Side-chain replacements in a minibinder against a bacterial DUF507 family protein

The target is a bacterial DUF507 family protein.

Target sequence: MEKYPEQSIAEKINKIVEETFKMIKDLEENKRIKILGTEEEIKKKLGLMFKKESEKKVEKDKSIWEASVAVREFLENALSEGLLEIQGESSEEKETNHTLLIERIKNNIYKFRSYWQF

Starting minibinder sequence: GIIERIEELQAIITALLDEAERLIDAGGDREEIKAILAEIQALLIEVGDLIIEEEERLAENPSAEKFERTKANARQLDRLYDRQEELVERLRQQ

The predicted pose of the binder on its target:
């Protein structure tokens, strides 16, 4: 795999959005969530989240935006707009699947941030 | 198991963060500090992957004890990432 060190911010966002959507599809395949919106709708919201992440590096001397806050905001919007649905036969199973989705997206926020640190 | 490995790696990360901070405070070699921060970053990614693996196992075989330990480890990972970002910013300001 060849990698150019001068990839634009837009290219990096596009890459991590594709990776994150693929992870969401894997969760649907494993029956943890159900995808109700279009790929375009979901990727647009993911893109806005990662764009906000890239912009916050400029204002970092008051770093109050945690990855878990960013993920919860994305997820609240996606759920309320009916783009995603947490699956589960019990409230416990739904809570577990909800947590798994949050942690997987959060991990990708951390991976995205690592593109900029060194 | 996975939880014990997660906890072991986070202890290693903490020690490396302590060392990086000490070098920054002492005005140490920038390239040495960058190397330590890069190693920390690789370990943070590994911990995140292990937490996801354990959460997938918990989705198949629930355990309240393991669920709470894994959530506690996820919160610790967030704190270690925050600490890493602070040290990176301090190095940039030099």
């Amino acid at each position: 795999m060849e990698k150019y060190p001068e990839q634009s911010i837009a290219e990096k966002i596009n890459k991590i959005v594709e990776e994150t959507f693929k992870m969401i599809k894997d969760l649907e395949e494993n029956k943890r969530i159900k995808i109700l919106g279009t790929e375009e709708e979901i990727k647009k919201k993911l893109g806005l989240m990662f764009k906000k992440e890239s912009e916050k590096k400029v204002e970092k001397d008051k770093s109050i935006w945690e990855a878990s806050v960013a993920v919860r905001e994305f997820l609240e919007n996606a759920l309320s707009e009916g783009l995603l649905e947490i699956q589960g036969e019990s409230s416990e199973e739904k809570e577990t699947n909800h947590t798994l989705l949050i942690e997987r997206i959060k991990n990708n926020i951390y991976k995205f941030r690592s593109y900029w640190q060194f | 198991g996975i939880i014990e490995r997660i906890e072991e790696l986070q202890a290693i990360i903490t020690a490396l963060l302590d060392e990086a901070e000490r070098l920054i405070d002492a005005g140490g070699d920038r390239e040495e500090i960058k190397a330590i921060l890069a190693e920390i970053q690789a370990l943070l990614i590994e911990v995140g992957d292990l937490i996801i693996e354990e959460e997938e196992r918990l989705a198949e075989n629930p355990s309240a004890e393991k669920f709470e330990r894994t959530k506690a480890n996820a919160r610790q990972l967030d704190r270690l990432y925050d600490r890493q970002e602070e040290l990176v910013e301090r190095l940039r300001q030099q």

All structures and changes in binding described here are computed predictions, not measurements.

1. The variant L37H + F67Q is predicted to bind about as tightly as the starting design, which remains the current lead. Binder Leu37, in helix 2, rests against target Phe118; histidine keeps that contact and adds a hydrogen bond to target Gln117. In helix 3, glutamine gives up the faint contact of binder Phe67 with target Thr99. The binder also shifts, bringing its Val88 against target Gln117 and its Leu91 against Phe118, with no net benefit.

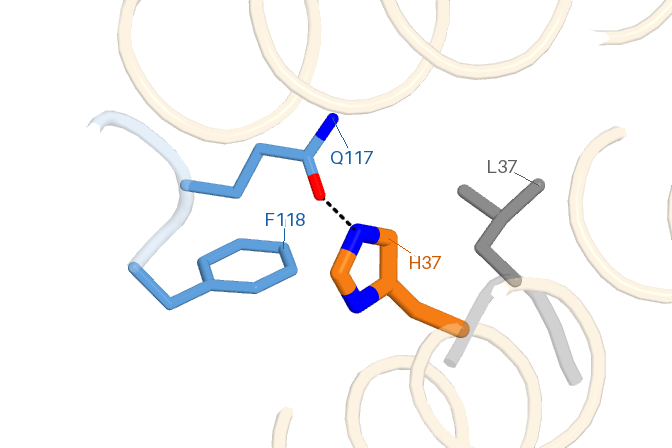
L37H beside target Gln117 and Phe118, with the old side chain in gray, the new one in orange and target residues in blue. Here and below, any dashes link polar atoms that lie close in one sampled model; the description keeps to bonds found in a majority of the models.

2. With Q41A + R92E, the modelled interaction is essentially unchanged, and neither replacement is kept. Shortening binder Gln41 trades its packing against target Ser114 for a marginal contact with Phe118. At binder position 92, glutamate turns a like-charge encounter with target Lys57 into a salt bridge. A loss and a gain may cancel, or both may matter little.

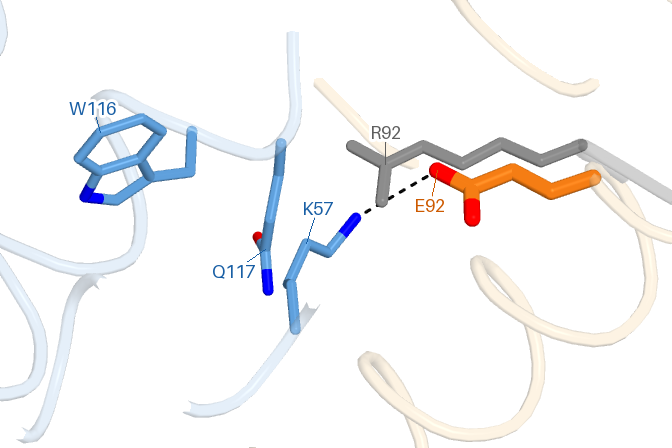
R92E with target Lys57, Trp116 and Gln117.

3. S63D + A74S is expected to be a much stronger binder and becomes the current lead. Binder Ala74, in helix 3, only grazes target Glu103 and Lys106, whereas serine hydrogen-bonds to both, as suits a hydroxyl that can both donate and accept. Binder Phe67 also settles against target Thr99. Position 63 lies in a binder loop and has no lasting target contact before or after. The serine is therefore the likelier source of the gain, although neither replacement is tested alone.

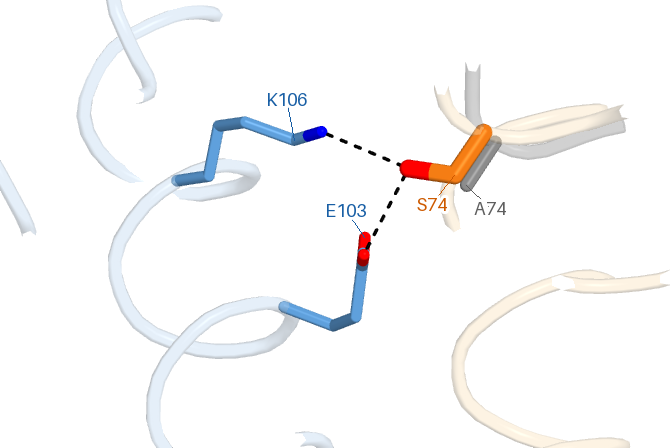
A74S with target Glu103 and Lys106.

4. E60Y + E85I is computed to be highly unfavorable. In the current lead, binder Glu60 in helix 2 and Glu85 in helix 3 form salt bridges with target Arg32 and Arg113, respectively. The variant cannot be placed reliably on the target, so its contacts are unknown. Depriving both arginines of their acidic partners is a plausible cause, but the share of each replacement is unresolved.

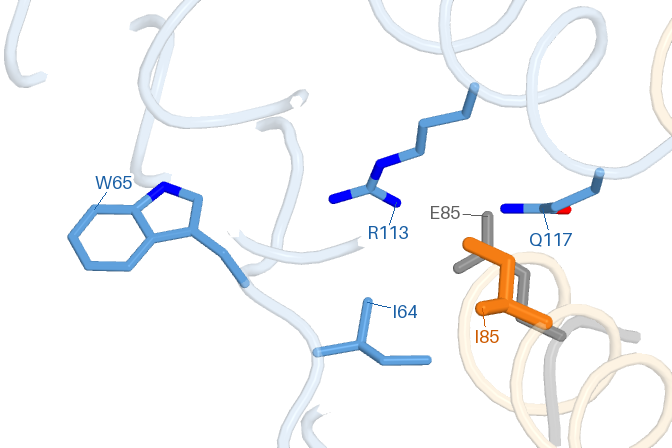
E85I with target Ile64, Trp65, Arg113 and Gln117.

5. The Q41Y variant is predicted to bind far more weakly. Binder Gln41, in helix 2, lies against target Phe118 in the current lead, while tyrosine lies against Ser114 and Gln117. Farther away, binder Phe67 loses its packing on target Glu95 and Thr99, and binder Glu55 comes close to the similarly charged target Glu103. The bulky ring may fit only by disturbing how the rest of the binder sits.

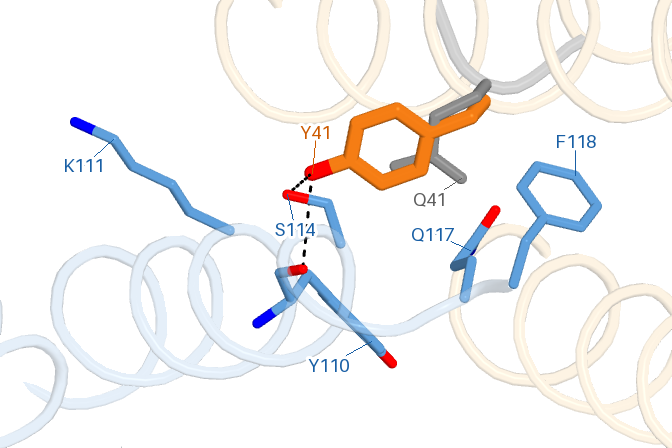
Q41Y with target Tyr110, Lys111, Ser114, Gln117 and Phe118.

6. With I52L + E56L, the modelled interaction gets much weaker. Both binder positions are in helix 2, where Ile52 nestles against target Glu103, Arg104 and Asn107, and Glu56 touches target Leu100 while forming a salt bridge with Arg104. No dependable bound arrangement emerges for the variant. Leucine cannot supply the charge at position 56, and its different branching may also fit poorly at 52.

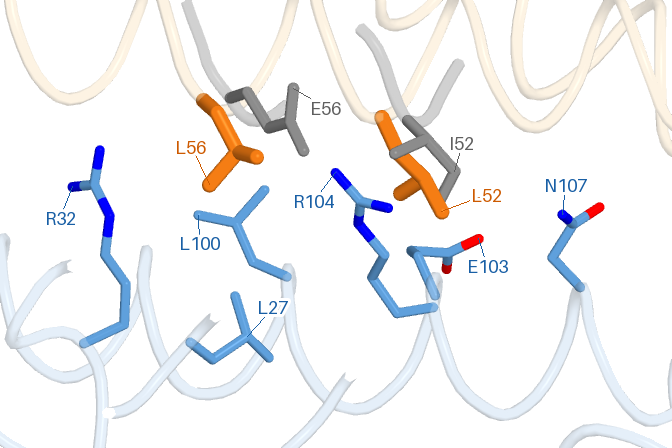
I52L + E56L with target Leu27, Arg32, Leu100, Glu103, Arg104 and Asn107.

7. E60D is computed to be neutral, so the current lead stands. Aspartate at binder position 60 preserves the salt bridge that glutamate makes with target Arg32. The long, flexible arginine can probably accommodate an acid that is one methylene shorter.

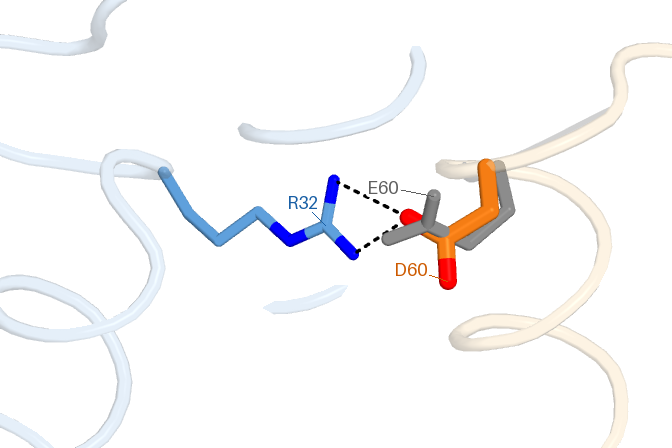
E60D with target Arg32.

8. E56H + K71E is expected to be a far weaker binder. Its placement is uncertain, leaving only the old contacts as a guide. Histidine, usually uncharged, is a poor substitute for binder Glu56 opposite target Arg104. In helix 3, binder Lys71 pairs with target Glu95, and glutamate would set acid against acid there. Either change could account for the loss.

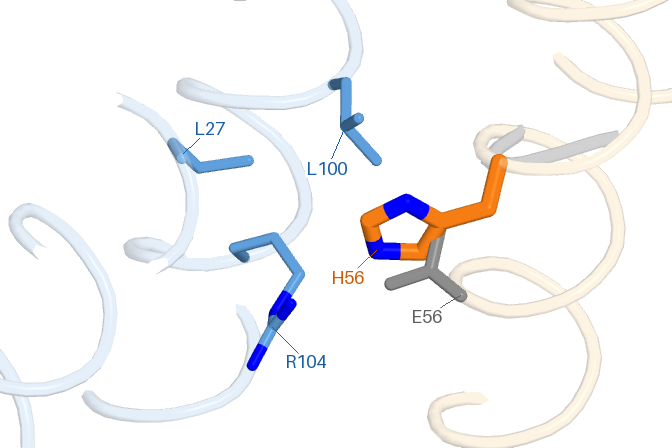
E56H, laid onto the earlier design's pose, with target Leu27, Leu100 and Arg104.

9. For E60D + D82E, predicted binding stays about level, and the pair is not carried forward. Binder Asp60 again holds the salt bridge to target Arg32. Binder position 82, in helix 3, makes no persistent target contact with either acid, which is consistent with its apparent indifference to length.

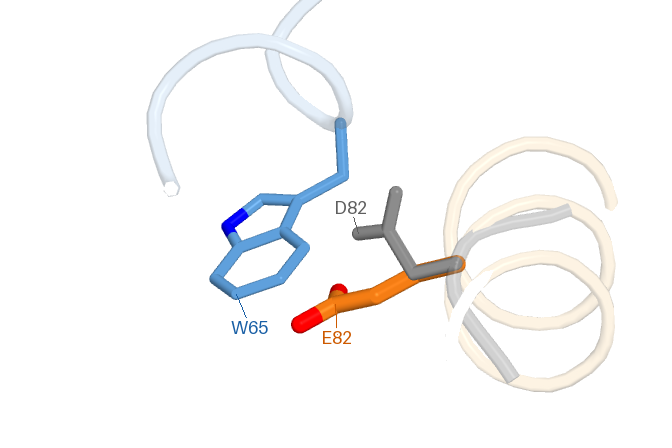
D82E with target Trp65.

10. E56K makes the modelled interaction much weaker. The binder loses the glutamate that lies against target Leu100 and pairs with Arg104, and no trustworthy complex is obtained. In the old arrangement, lysine would put a positive charge beside that arginine. This single replacement isolates position 56 and, together with the leucine and histidine variants, suggests that an acid is needed there.

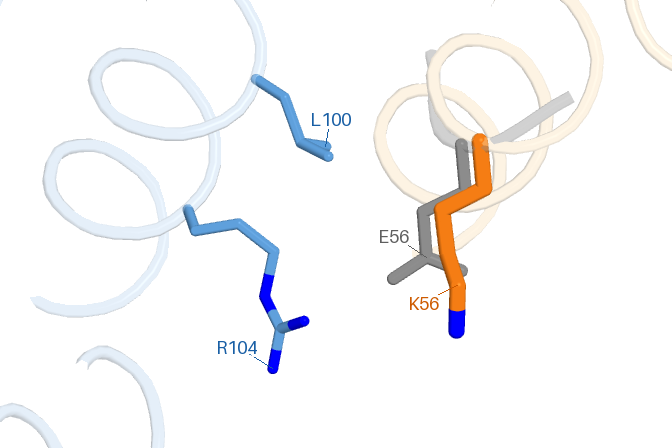
E56K, superimposed on the earlier design's pose, with target Leu100 and Arg104.

11. The L58E variant is predicted to bind more weakly. Binder Leu58, in helix 2, merely brushes target Thr96, and glutamate finds no stable partner, so the direct contacts explain little. The effect may be indirect: binder Phe67 leaves target Thr99, and binder Glu55 approaches target Glu103, as also happens with Q41Y.

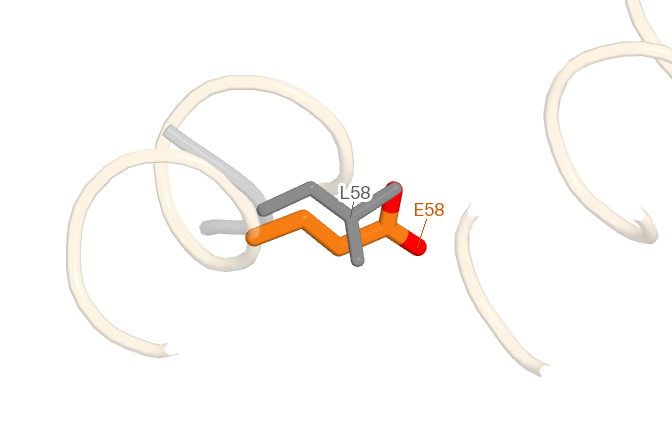
L58E, with no target residue near enough to be drawn.

12. L37V + I52V is expected to bind about as well as the current lead and is not adopted. Binder Leu37 has no consistent target contact in the lead, and valine only just reaches target Phe118. Binder Val52 retains the packing of isoleucine against target Glu103, Arg104 and Asn107. Both side chains are hydrophobic and branched at the beta carbon, which may be why the site tolerates the exchange.

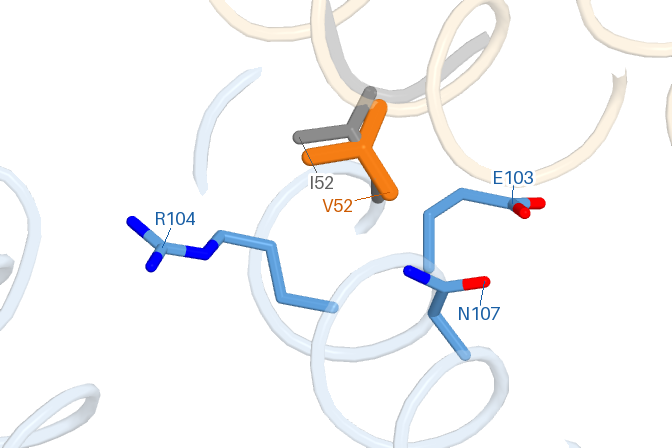
I52V with target Glu103, Arg104 and Asn107.

13. A59L is computed to be unfavorable. Binder Ala59, late in helix 2, sits in light contact with target Arg32, Thr96, Asn97 and Leu100. Leucine packs more fully against Arg32 and Thr96, but the neighboring binder Glu60 loses its salt bridge to Arg32. The added bulk appears to disrupt a charge pair that is worth more than the new packing.

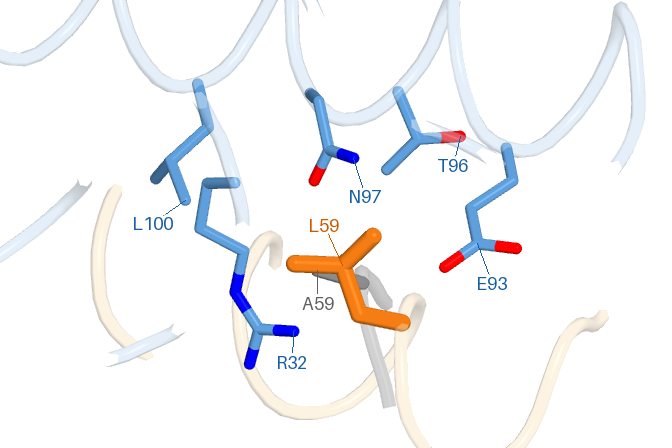
A59L with target Arg32, Glu93, Thr96, Asn97 and Leu100.

14. The variant Q41L + L77N is predicted to bind more tightly and becomes the current lead. Binder Leu41 rests on target Ser114, whereas glutamine rests on Phe118, and binder Lys34 now packs against that phenylalanine. Binder position 77, in helix 3, does not steadily engage the target as either residue. Leucine may offer a useful nonpolar surface at 41 without the bulk of tyrosine, although an indirect contribution from L77N cannot be excluded.

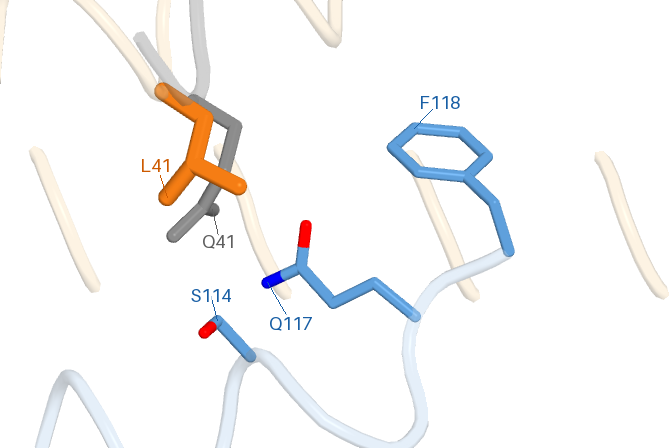
Q41L with target Ser114, Gln117 and Phe118.

15. I52R + Q84L is expected to be a much weaker binder. How it would sit on the target is unclear. Arginine replaces the compact binder Ile52 with a long, positive side chain at a site bordered by target Arg104, where crowding and repulsion are both plausible. In helix 3, leucine cannot reproduce the hydrogen bond from binder Gln84 to target Gln117. The two effects cannot be separated.

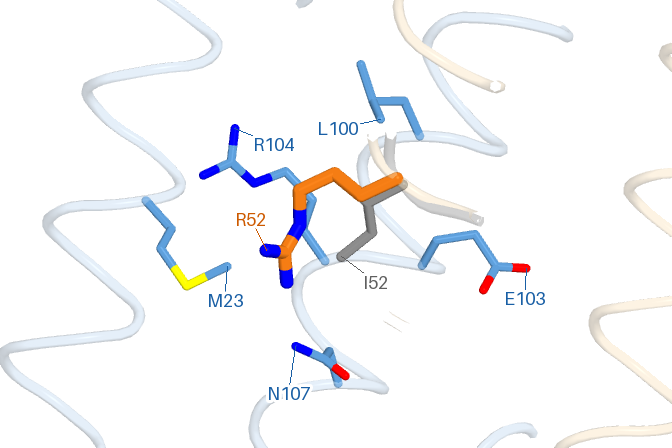
I52R, laid onto the earlier design's pose, with target Met23, Leu100, Glu103, Arg104 and Asn107.

16. With E55L, the modelled interaction gets stronger, and this variant becomes the current lead. Binder Glu55, in helix 2, packs only against target Thr99, while leucine extends the contact to Leu100 and Glu103. The gain probably reflects broader nonpolar packing and the removal of a negative charge from the vicinity of Glu103. It comes despite a new like-charge approach between binder Glu68 and target Glu95.

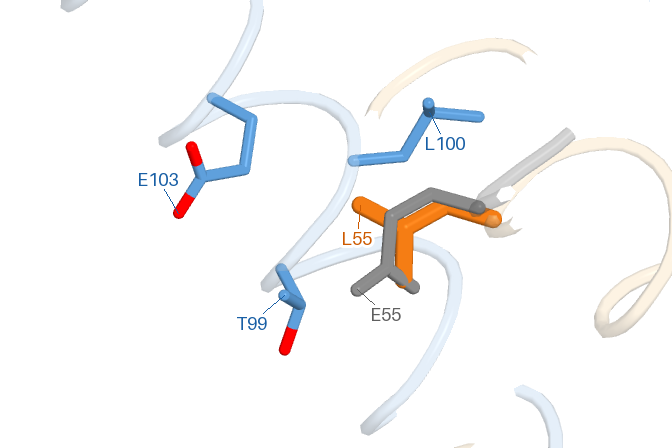
E55L with target Thr99, Leu100 and Glu103.

The best design overall carries Q41L + E55L + S63D + A74S + L77N. It is predicted to bind far more tightly than the starting design, and its interface is modelled with confidence.

Final sequence: GIIERIEELQAIITALLDEAERLIDAGGDREEIKAILAEILALLIEVGDLIIEELERLAENPDAEKFERTKANSRQNDRLYDRQEELVERLRQQ

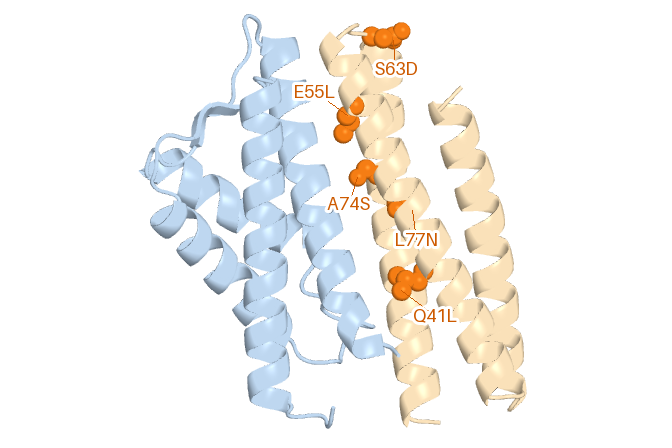
The whole final complex, with the target in pale blue, the binder in pale orange and the side chains that differ from the start as orange spheres.

The predictions favor a binder whose helices 2 and 3 combine moderately sized nonpolar side chains with well-matched polar ones. On helix 2, this means isoleucine or valine at 52 against target Glu103 and Arg104, leucine at 55 against target Thr99, Leu100 and Glu103, and probably leucine at 41 against target Ser114. The target's Arg104 and Arg32 are best met by acids: glutamate at binder position 56, and glutamate or aspartate at 60.

On helix 3, the favored design has a small hydrogen-bonding side chain, serine, at 74, linking target Glu103 and Lys106. It also keeps binder Phe67 against target Thr99, and binder Lys71, Gln84 and Glu85 paired with target Glu95, Gln117 and Arg113, respectively, although none of these positions is varied alone. Binder Asp78 and Tyr81 contact target Tyr110 in both the starting and final models but remain untested.

The predictions disfavor reversing the charge at binder position 56, placing a large aromatic ring at 41, enlarging Ala59 to leucine and putting an acid at 58. On the less direct evidence of paired replacements, they also argue against arginine at 52 and against giving up the established salt bridges.